# Antibody variants against a phenylacetic acid degradation protein

The target is the phenylacetic acid degradation protein of Fervidicoccus fontis.

Target sequence: MSEAINKSEIREKIIEALKGVYDPEIPVNIYDLGLIYEIQVNDDMSVYIRMGLTTPFCPMVSSIVSVVEEEVEKKLSSLGFKKVYVDIDISKPWSAKMITKEGREQLKSIYGYDIVEEMIKREEEMMSSEKT

Starting antibody Fv, numbered sequentially along each chain: VH: DVQLQESGPSLVKPSQTLSLTCSVTGDSVTNYYWSWIRKFPGNRLEYMGYVYDDAEYYYNPSLKSRISITRDTSKNQYYLDLNSVTTEDTATYYCANAYLDYWGQGTLVTVSA VL: DIVLTQSPATLSVTPGNSVSLSCRASQSDNIIIHWYQQKSHESPRLLIKAVSILESGIPSRFSGSGSGTDFTLSINSVETEDFGMYFCQQRKYFSVTFGGGTKLEIK

Predicted structure:
């Protein structure tokens, strides 16, 4: 019983690792961009991560996936985890509304204004012009 | 809960355009990328492509320029148009989200003279 | 450009026995296989994602395994409700490929 894996504690370590991985275009980590849809810690000592992209035709997707795999594997290597599965989920369009409070504050600090609000406004304008 | 329902003709003549509608309920069509899949006689599945909007879509190269997938946000629907059909396009057609975890019931379309 | 080859094409089994279904990929570069079940007159249903992870609500008699190019769906003690088609599927970001399917039928 004392040898049981604490999945909640492992999940927190995975989130720490994900916060070290950055989007190539937006200077915020992928977790605070809202790109992480699912984190599953499995009994067979593997991890499943389901994540999105800020654009569905991202040319950097294989590089981002490799970095996620490496960072999570590194964070968990001393705990006996063997495999990290990264599943890219393009079923939902990314929206700036998905950016966390922490991500918005970081972007505001970098740009000097609430750039996320402007991104959301532009998204809404595009949606309105598309309607028939 | 998202629900999908295909509708359209069950019989289409060769050289015509096959046109199908997918009605989405339980969520907005704008919250997902939407796809079409078909199942041929003999149980082979083919991913036909997906759509979000005019700028973000993908079509299976095997369908070349015959396919168009479009969306109407005011009706909460999306559509398949497949031009110049032949008997080889006879299949059960499914609408689904692009991750393929929500599927419609499927509709059999027969292409016959 | 990945081809998924499923075998056997048809598998006949008496309820209560266990079976394994094979899916082989033409390429080995970090392939993630998903498994779908399709019963008669139903749409496909996702059973297993990412090789070995059961979807919510899927009975524990289903399991997945494999790596590289060789992947397996196992069903311990097949029940009558399990008969139907089984498909493996992979997604290379935007390109989706299905295997040819295995029909599981009563012996």
């Amino acid at each position: 019983m004392s040898e049981a894996i604490n999945k909640s504690e492992i999940r927190e370590k995975i989130i720490e690792a994900l916060k070290g991985v950055y989007d190539p275009e937006i200077p915020v980590n992928i977790y605070d961009l809202g790109l992480i849809y699912e984190i599953q810690v499995n009994d067979d000592m593997s991890v499943y991560i389901r994540m999105g992209l800020t654009t569905p035709f991202c040319p950097m997707v294989s590089s981002i996936v490799s970095v996620v795999e490496e960072e999570v594997e590194k964070k968990l290597s001393s705990l006996g985890f063997k495999k990290v599965y990264v599943d890219i989920d393009i079923s939902k369009p990314w929206s700036a509304k998905m950016i966390t409070k922490e991500g918005r504050e970081q972007l505001k600090s970098i740009y000097g204004y609430d750039i996320v609000e402007e991104m959301i406004k532009r998204e809404e304008e595009m949606m309105s012009s598309e309607k028939t | 809960d998202v629900q999908l329902q295909e509708s359209g003709p069950s019989l289409v003549k060769p050289s015509q355009t096959l046109s199908l509608t997918c009605s989405v309920t339980g969520d907005s069509v704008t919250n997902y990328y939407w796809s079409w899949i078909r199942k041929f006689p003999g149980n082979r599945l083919e991913y036909m492509g997906y759509v979000y909007d005019d700028a973000e879509y993908y079509y299976n190269p095997s369908l070349k320029s015959r396919i168009s997938i479009t969306r109407d946000t005011s009706k909460n629907q999306y559509y398949l148009d497949l031009n110049s059909v032949t008997t080889e396009d006879t299949a059960t057609y499914y609408c689904a989200n692009a991750y393929l975890d929500y599927w419609g019931q499927g509709t059999l379309v027969t292409v016959s003279a | 450009d990945i081809v998924l080859t499923q075998s056997p094409a048809t598998l006949s089994v008496t309820p209560g026995n266990s079976v394994s279904l094979s899916c082989r990929a033409s390429q080995s570069d970090n392939i993630i296989i998903h498994w779908y079940q399709q019963k008669s007159h139903e749409s496909p249903r996702l059973l297993i994602k990412a090789v070995s992870i059961l979807e919510s609500g899927i009975p524990s008699r289903f399991s997945g395994s494999g790596s590289g190019t060789d992947f397996t769906l196992s069903i311990n003690s097949v029940e009558t409700e399990d008969f139907g088609m089984y498909f493996c599927q992979q997604r290379k970001y935007f390109s989706v490929t299905f295997g040819g399917g295995t029909k599981l039928e009563i012996k």

All structures and binding effects described here are computed, not measured.

## Design 1

Heavy-chain Tyr32, which lies in CDR-H1 against target Lys92, is changed to Leu. The design is predicted to bind more weakly, and the starting antibody remains the incumbent. Leu still meets target Lys92 and adds Ser91, so lost contact does not explain the result. A flat aromatic ring may suit the long lysine side chain better than a branched group does.

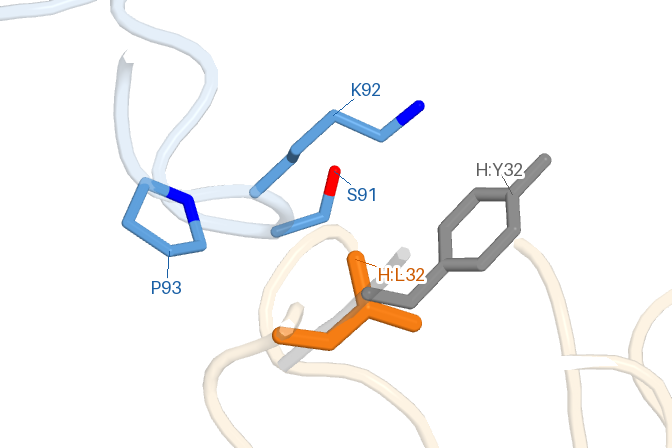
Heavy-chain Tyr32 to Leu beside target Ser91, Lys92 and Pro93, with the old side chain gray, the new one orange and target residues blue. The close-ups each come from a single predicted structure, whose polar contacts are dashed; some don't hold up in repeat predictions, and the text doesn't count them.

## Design 2

Light-chain Ile31 to Thr alters a CDR-L1 residue with no stable target contact. Predicted binding is about the same, and the change is not kept. Thr only grazes target Tyr85, probably too lightly for its polarity to matter.

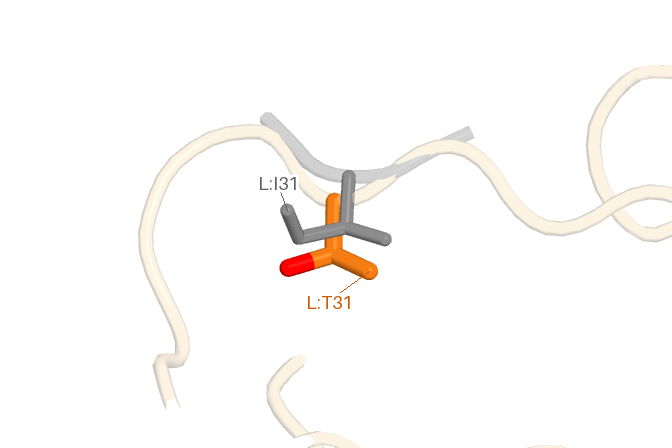
Light-chain Ile31 to Thr, with the old binder overlaid on the new pose and no target residue near enough to draw.

## Design 3

In CDR-H2, heavy-chain Tyr50 rests against target Ile90 and is changed to Arg. The design is predicted to bind much like the incumbent, which stays. Arg also lies against Ile90, suggesting that its hydrocarbon stem can stand in for the ring.

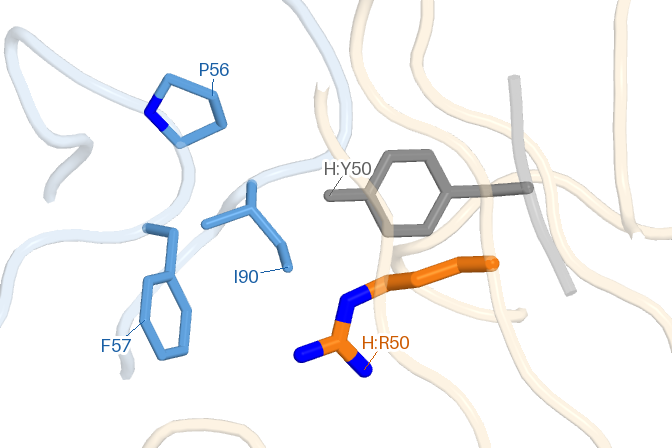
Heavy-chain Tyr50 to Arg, with target Pro56, Phe57 and Ile90.

## Design 4

Heavy-chain Tyr57 to Arg replaces a CDR-H2 residue that just brushes target Phe57. Computed binding hardly moves, so Tyr is retained. Arg touches Phe57 just as lightly, as would fit a peripheral position.

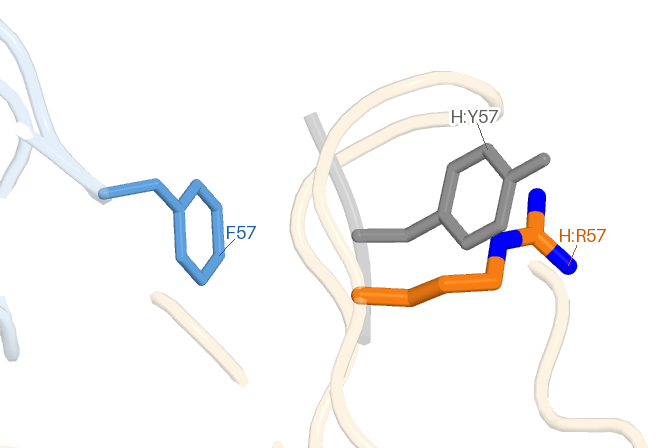
Heavy-chain Tyr57 to Arg near target Phe57.

## Design 5

Light-chain Ile53, in CDR-L2 against target strand residues Asn42 and Tyr48, is changed to Leu. Predicted binding is similar, and the incumbent stands. Leu keeps target Tyr48 and trades Asn42 for Gln40, so the two isomers appear to cover this surface comparably.

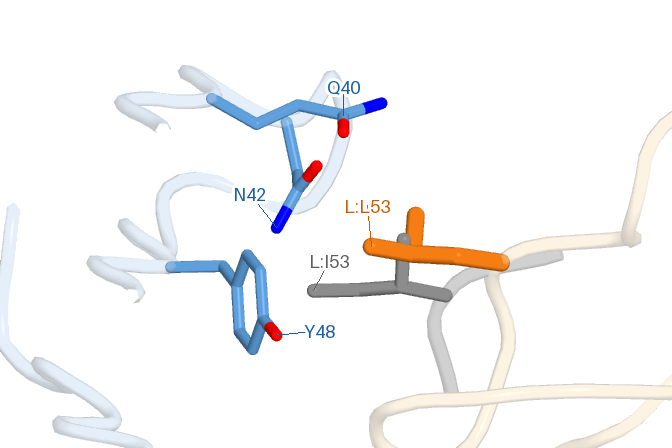
Light-chain Ile53 to Leu, with target Gln40, Asn42 and Tyr48.

## Design 6

This design combines heavy-chain Tyr99 to Ser in CDR-H3 with light-chain Phe94 to Ile in CDR-L3. Tyr99 hydrogen-bonds to target Tyr48 and Asp87 and lies against Arg50, Asp89 and Ser91, while Phe94 grazes target Pro56.

The pair is predicted to bind about as tightly as the incumbent and is set aside. Ser retains only target Ser91, and Ile makes no lasting contact. The tyrosine may contribute less than its contacts suggest, perhaps because burying polar groups costs them their water, though the two changes could also offset each other.

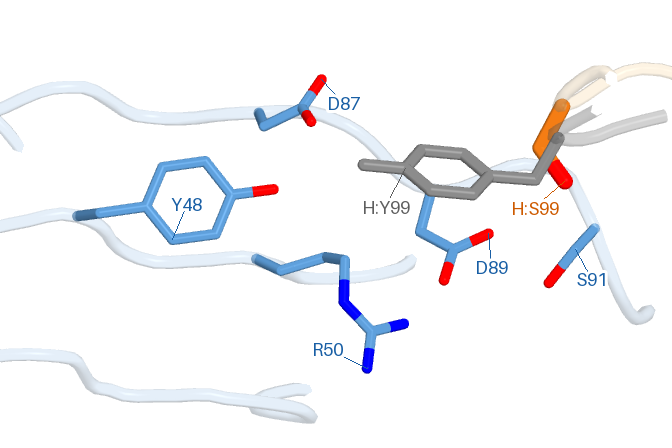
Heavy-chain Tyr99 to Ser, with target Tyr48, Arg50, Asp87, Asp89 and Ser91.

## Design 7

Heavy-chain Tyr99, the hydrogen-bond partner of target Tyr48 and Asp87, is changed to Trp. Light-chain Lys92, a CDR-L3 residue without stable target contact, is changed to Gln. Modelled binding is essentially unchanged, and neither is adopted.

Trp covers target Arg50, Asp87, Asp89 and Ser91 without the tyrosine's hydrogen bonds. Light-chain His34 now bonds to target Asp87, which may compensate.

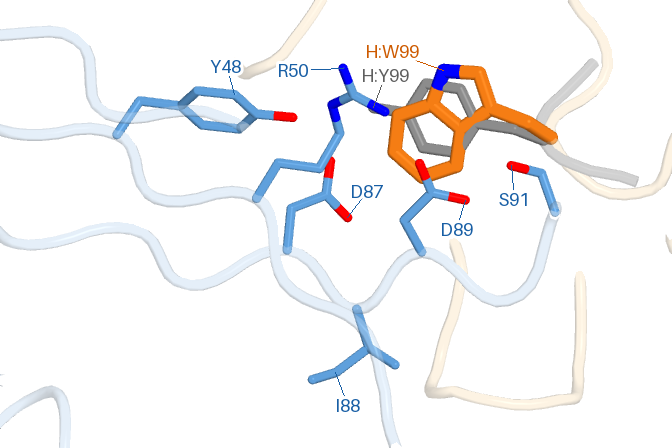
Heavy-chain Tyr99 to Trp among target Tyr48, Arg50, Asp87, Asp89 and Ser91.

## Design 8

The changes are light-chain His34 to Asn in CDR-L1 and light-chain Ser52 to Phe in CDR-L2. The old residues lightly touch target Asp87 and Asp44, respectively. With no clear shift in predicted binding, the incumbent is retained.

Asn has no steady partner, while Phe settles against target Asn42 and Asp44. These polar residues probably offer an aromatic ring little reward.

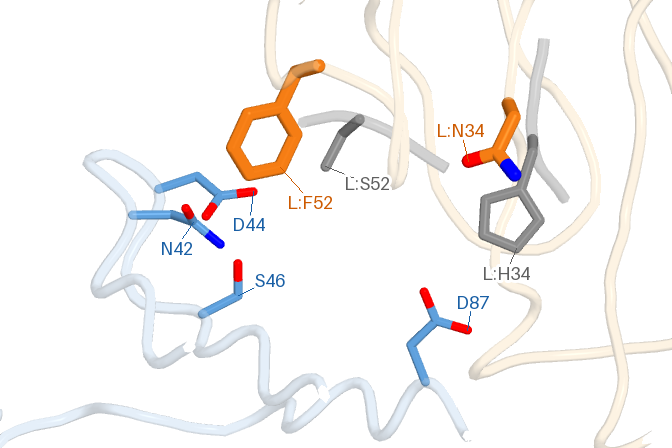
Light-chain Ser52 to Phe and His34 to Asn, with target Asn42, Asp44, Ser46 and Asp87.

## Design 9

Heavy-chain Tyr52, in CDR-H2 against target Pro93, is changed to Ser. Light-chain Ile32, which brushes target Val86 and Asp87 from CDR-L1, is changed to Val. The design is expected to bind about equally well and is not carried forward.

Ser meets target Pro56 instead, and Val grazes only Val86. Target Ser91 loses heavy-chain Tyr99 but gains heavy-chain Ala98, so local rearrangement may absorb the loss of bulk.

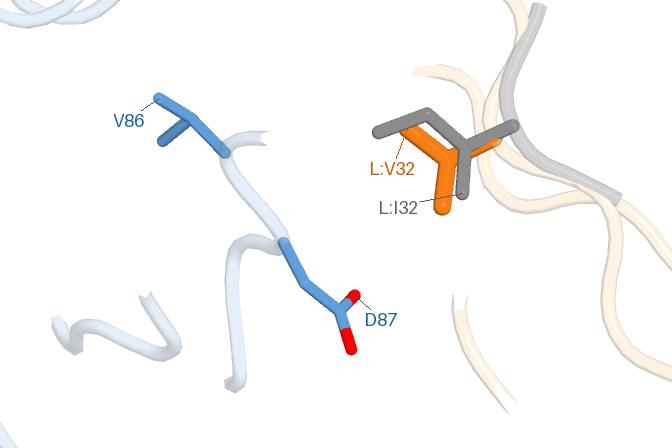
Light-chain Ile32 to Val beside target Val86 and Asp87.

## Design 10

Light-chain Asn30 to His alters a CDR-L1 residue with no persistent target contact. The design is predicted to bind more tightly and becomes the incumbent.

His hydrogen-bonds to Glu69 on a target helix, plausibly because its ring carries a donor farther out than the Asn amide does. Light-chain Phe94 also gains target Leu53, but that contact arises without benefit in several earlier designs, making the hydrogen bond the likelier cause.

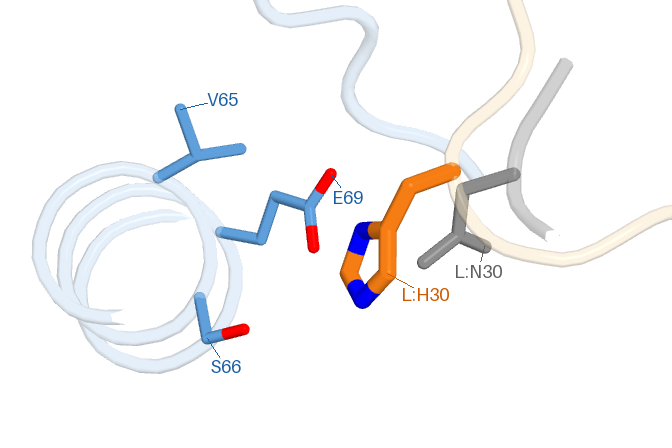
Light-chain Asn30 to His, with target Val65, Ser66 and Glu69.

## Design 11

Heavy-chain Asp53 to Asn in CDR-H2 is paired with light-chain Ile33 to Leu in CDR-L1. Neither old residue holds a target contact in the incumbent. Tighter binding is predicted, and both changes are carried forward.

The new residues also lack stable contacts, leaving the gain unexplained by direct interactions. Heavy-chain Asp53 lies near target Glu130 in the starting complex, so relief of charge repulsion is possible, but neither change is tested alone.

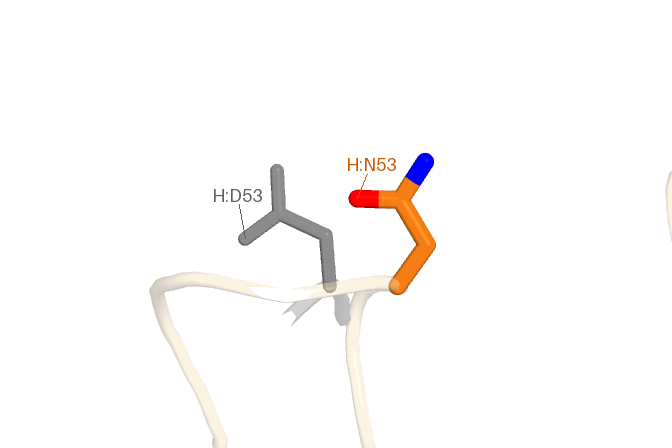
Heavy-chain Asp53 to Asn, with no target residue close enough to show.

## Design 12

Light-chain Ser52, in glancing contact with target Asp44, is changed to Arg. Predicted binding stays level with the incumbent, which keeps Ser. Arg does form a salt bridge with this loop aspartate, but the cost of desolvating the charges and ordering a flexible side chain may cancel the benefit.

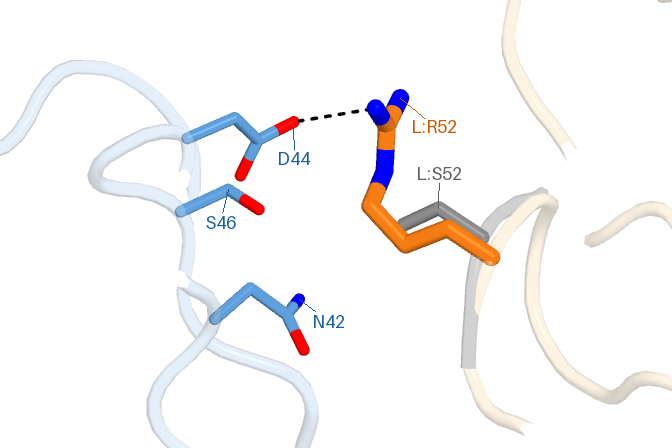
Light-chain Ser52 to Arg near target Asn42, Asp44 and Ser46.

## Design 13

Heavy-chain Tyr57 to Thr accompanies heavy-chain Tyr99 to Asn. Tyr57 skims target Phe57, while Tyr99 hydrogen-bonds to target Tyr48 and Asp87 and contacts Arg50, Asp89 and Ser91. Predicted to bind more tightly, this design replaces the incumbent.

Thr still only skims Phe57. Asn gives up the hydrogen bonds and lies against target Ile90 and Ser91. Light-chain Arg91 gains target Ile90, light-chain Phe94 exchanges target Ile90 for Ile88, and heavy-chain Tyr33 loses target Pro56. A smaller residue at heavy-chain position 99 may let the loops settle around Ile90. However, Ser brings no gain in design 6, so size alone seems insufficient, and Thr may also contribute.

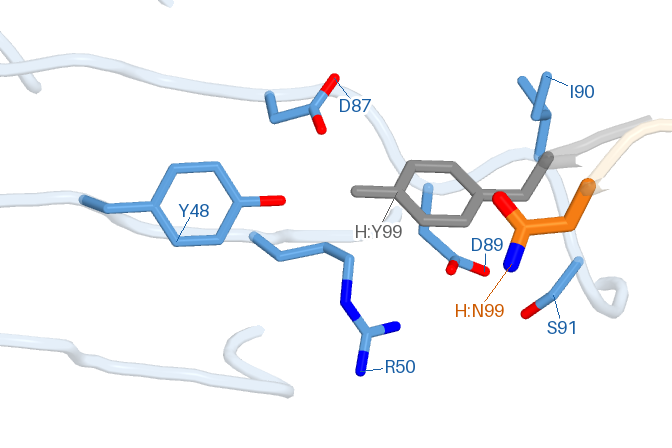
Heavy-chain Tyr99 to Asn, with target Tyr48, Arg50, Asp87, Asp89, Ile90 and Ser91.

## Design 14

Light-chain Ile31, which has no stable target contact, is changed to Thr. Light-chain Val96, which grazes target Ile90 from CDR-L3, is changed to Tyr. The result is predicted to bind more weakly, and the incumbent stays.

Thr remains unengaged. Tyr presses against target Ile90, which loses heavy-chain Tyr33 and light-chain Arg91, although its backbone gains a hydrogen bond with heavy-chain Asn99. Since the Thr change alone is neutral in design 2, crowding by the new ring is the likelier cause.

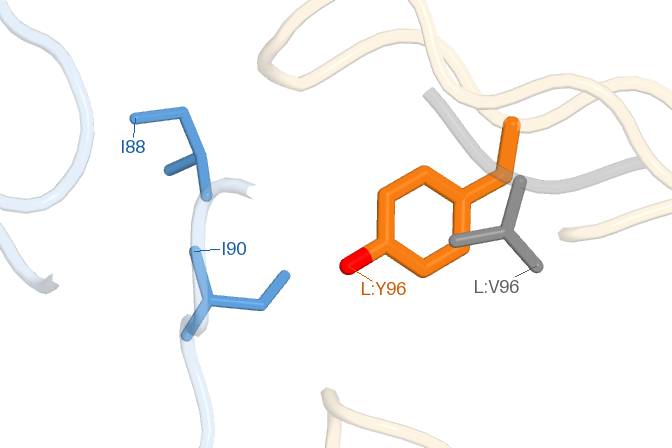
Light-chain Val96 to Tyr beside target Ile88 and Ile90.

## Final antibody and target preferences

Design 13 is the best overall and is predicted to bind far more tightly than the starting antibody. It carries light-chain Asn30 to His and Ile33 to Leu, with heavy-chain Asp53 to Asn, Tyr57 to Thr and Tyr99 to Asn.

Final sequence: VH: DVQLQESGPSLVKPSQTLSLTCSVTGDSVTNYYWSWIRKFPGNRLEYMGYVYNDAETYYNPSLKSRISITRDTSKNQYYLDLNSVTTEDTATYYCANANLDYWGQGTLVTVSA VL: DIVLTQSPATLSVTPGNSVSLSCRASQSDHIILHWYQQKSHESPRLLIKAVSILESGIPSRFSGSGSGTDFTLSINSVETEDFGMYFCQQRKYFSVTFGGGTKLEIK

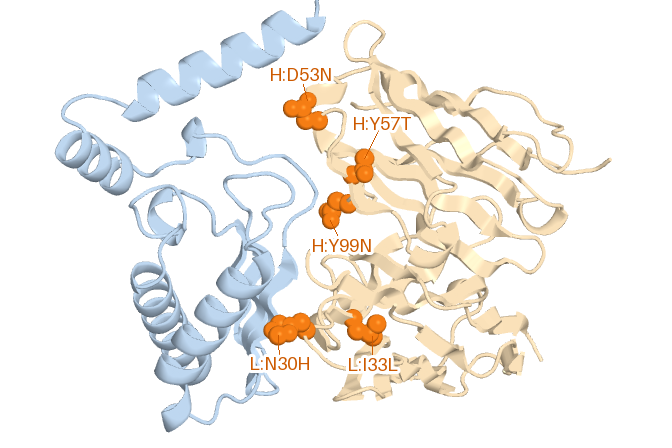
The final complex, with the target pale blue, the binder pale orange and side chains that differ from the start as orange spheres.

The predictions favor close, uncrowded packing around target Ile90, supplied by heavy-chain Tyr33, Tyr50, Ala98 and Asn99 and light-chain Arg91. Aromatic rings cover nearby surfaces: heavy-chain Tyr32 meets target Lys92, and light-chain Tyr93 and Phe94 meet the patch around target Val61. Aliphatic residues of light-chain CDR-L2 lie against target Tyr48 and Tyr85.

Among polar contacts, the best-supported preference is His at light-chain position 30, within hydrogen-bonding reach of target Glu69. Salt bridges from heavy-chain Arg71 to target Glu130 and light-chain Lys49 to target Glu38 are present but untested. Compact, neutral polar residues at heavy-chain positions 53, 57 and 99 are favored, though only as parts of paired changes.

The predictions argue against Leu at heavy-chain position 32 and probably against a bulky ring at light-chain position 96. They show no reward for adding a ring or a positive charge opposite target Asp44.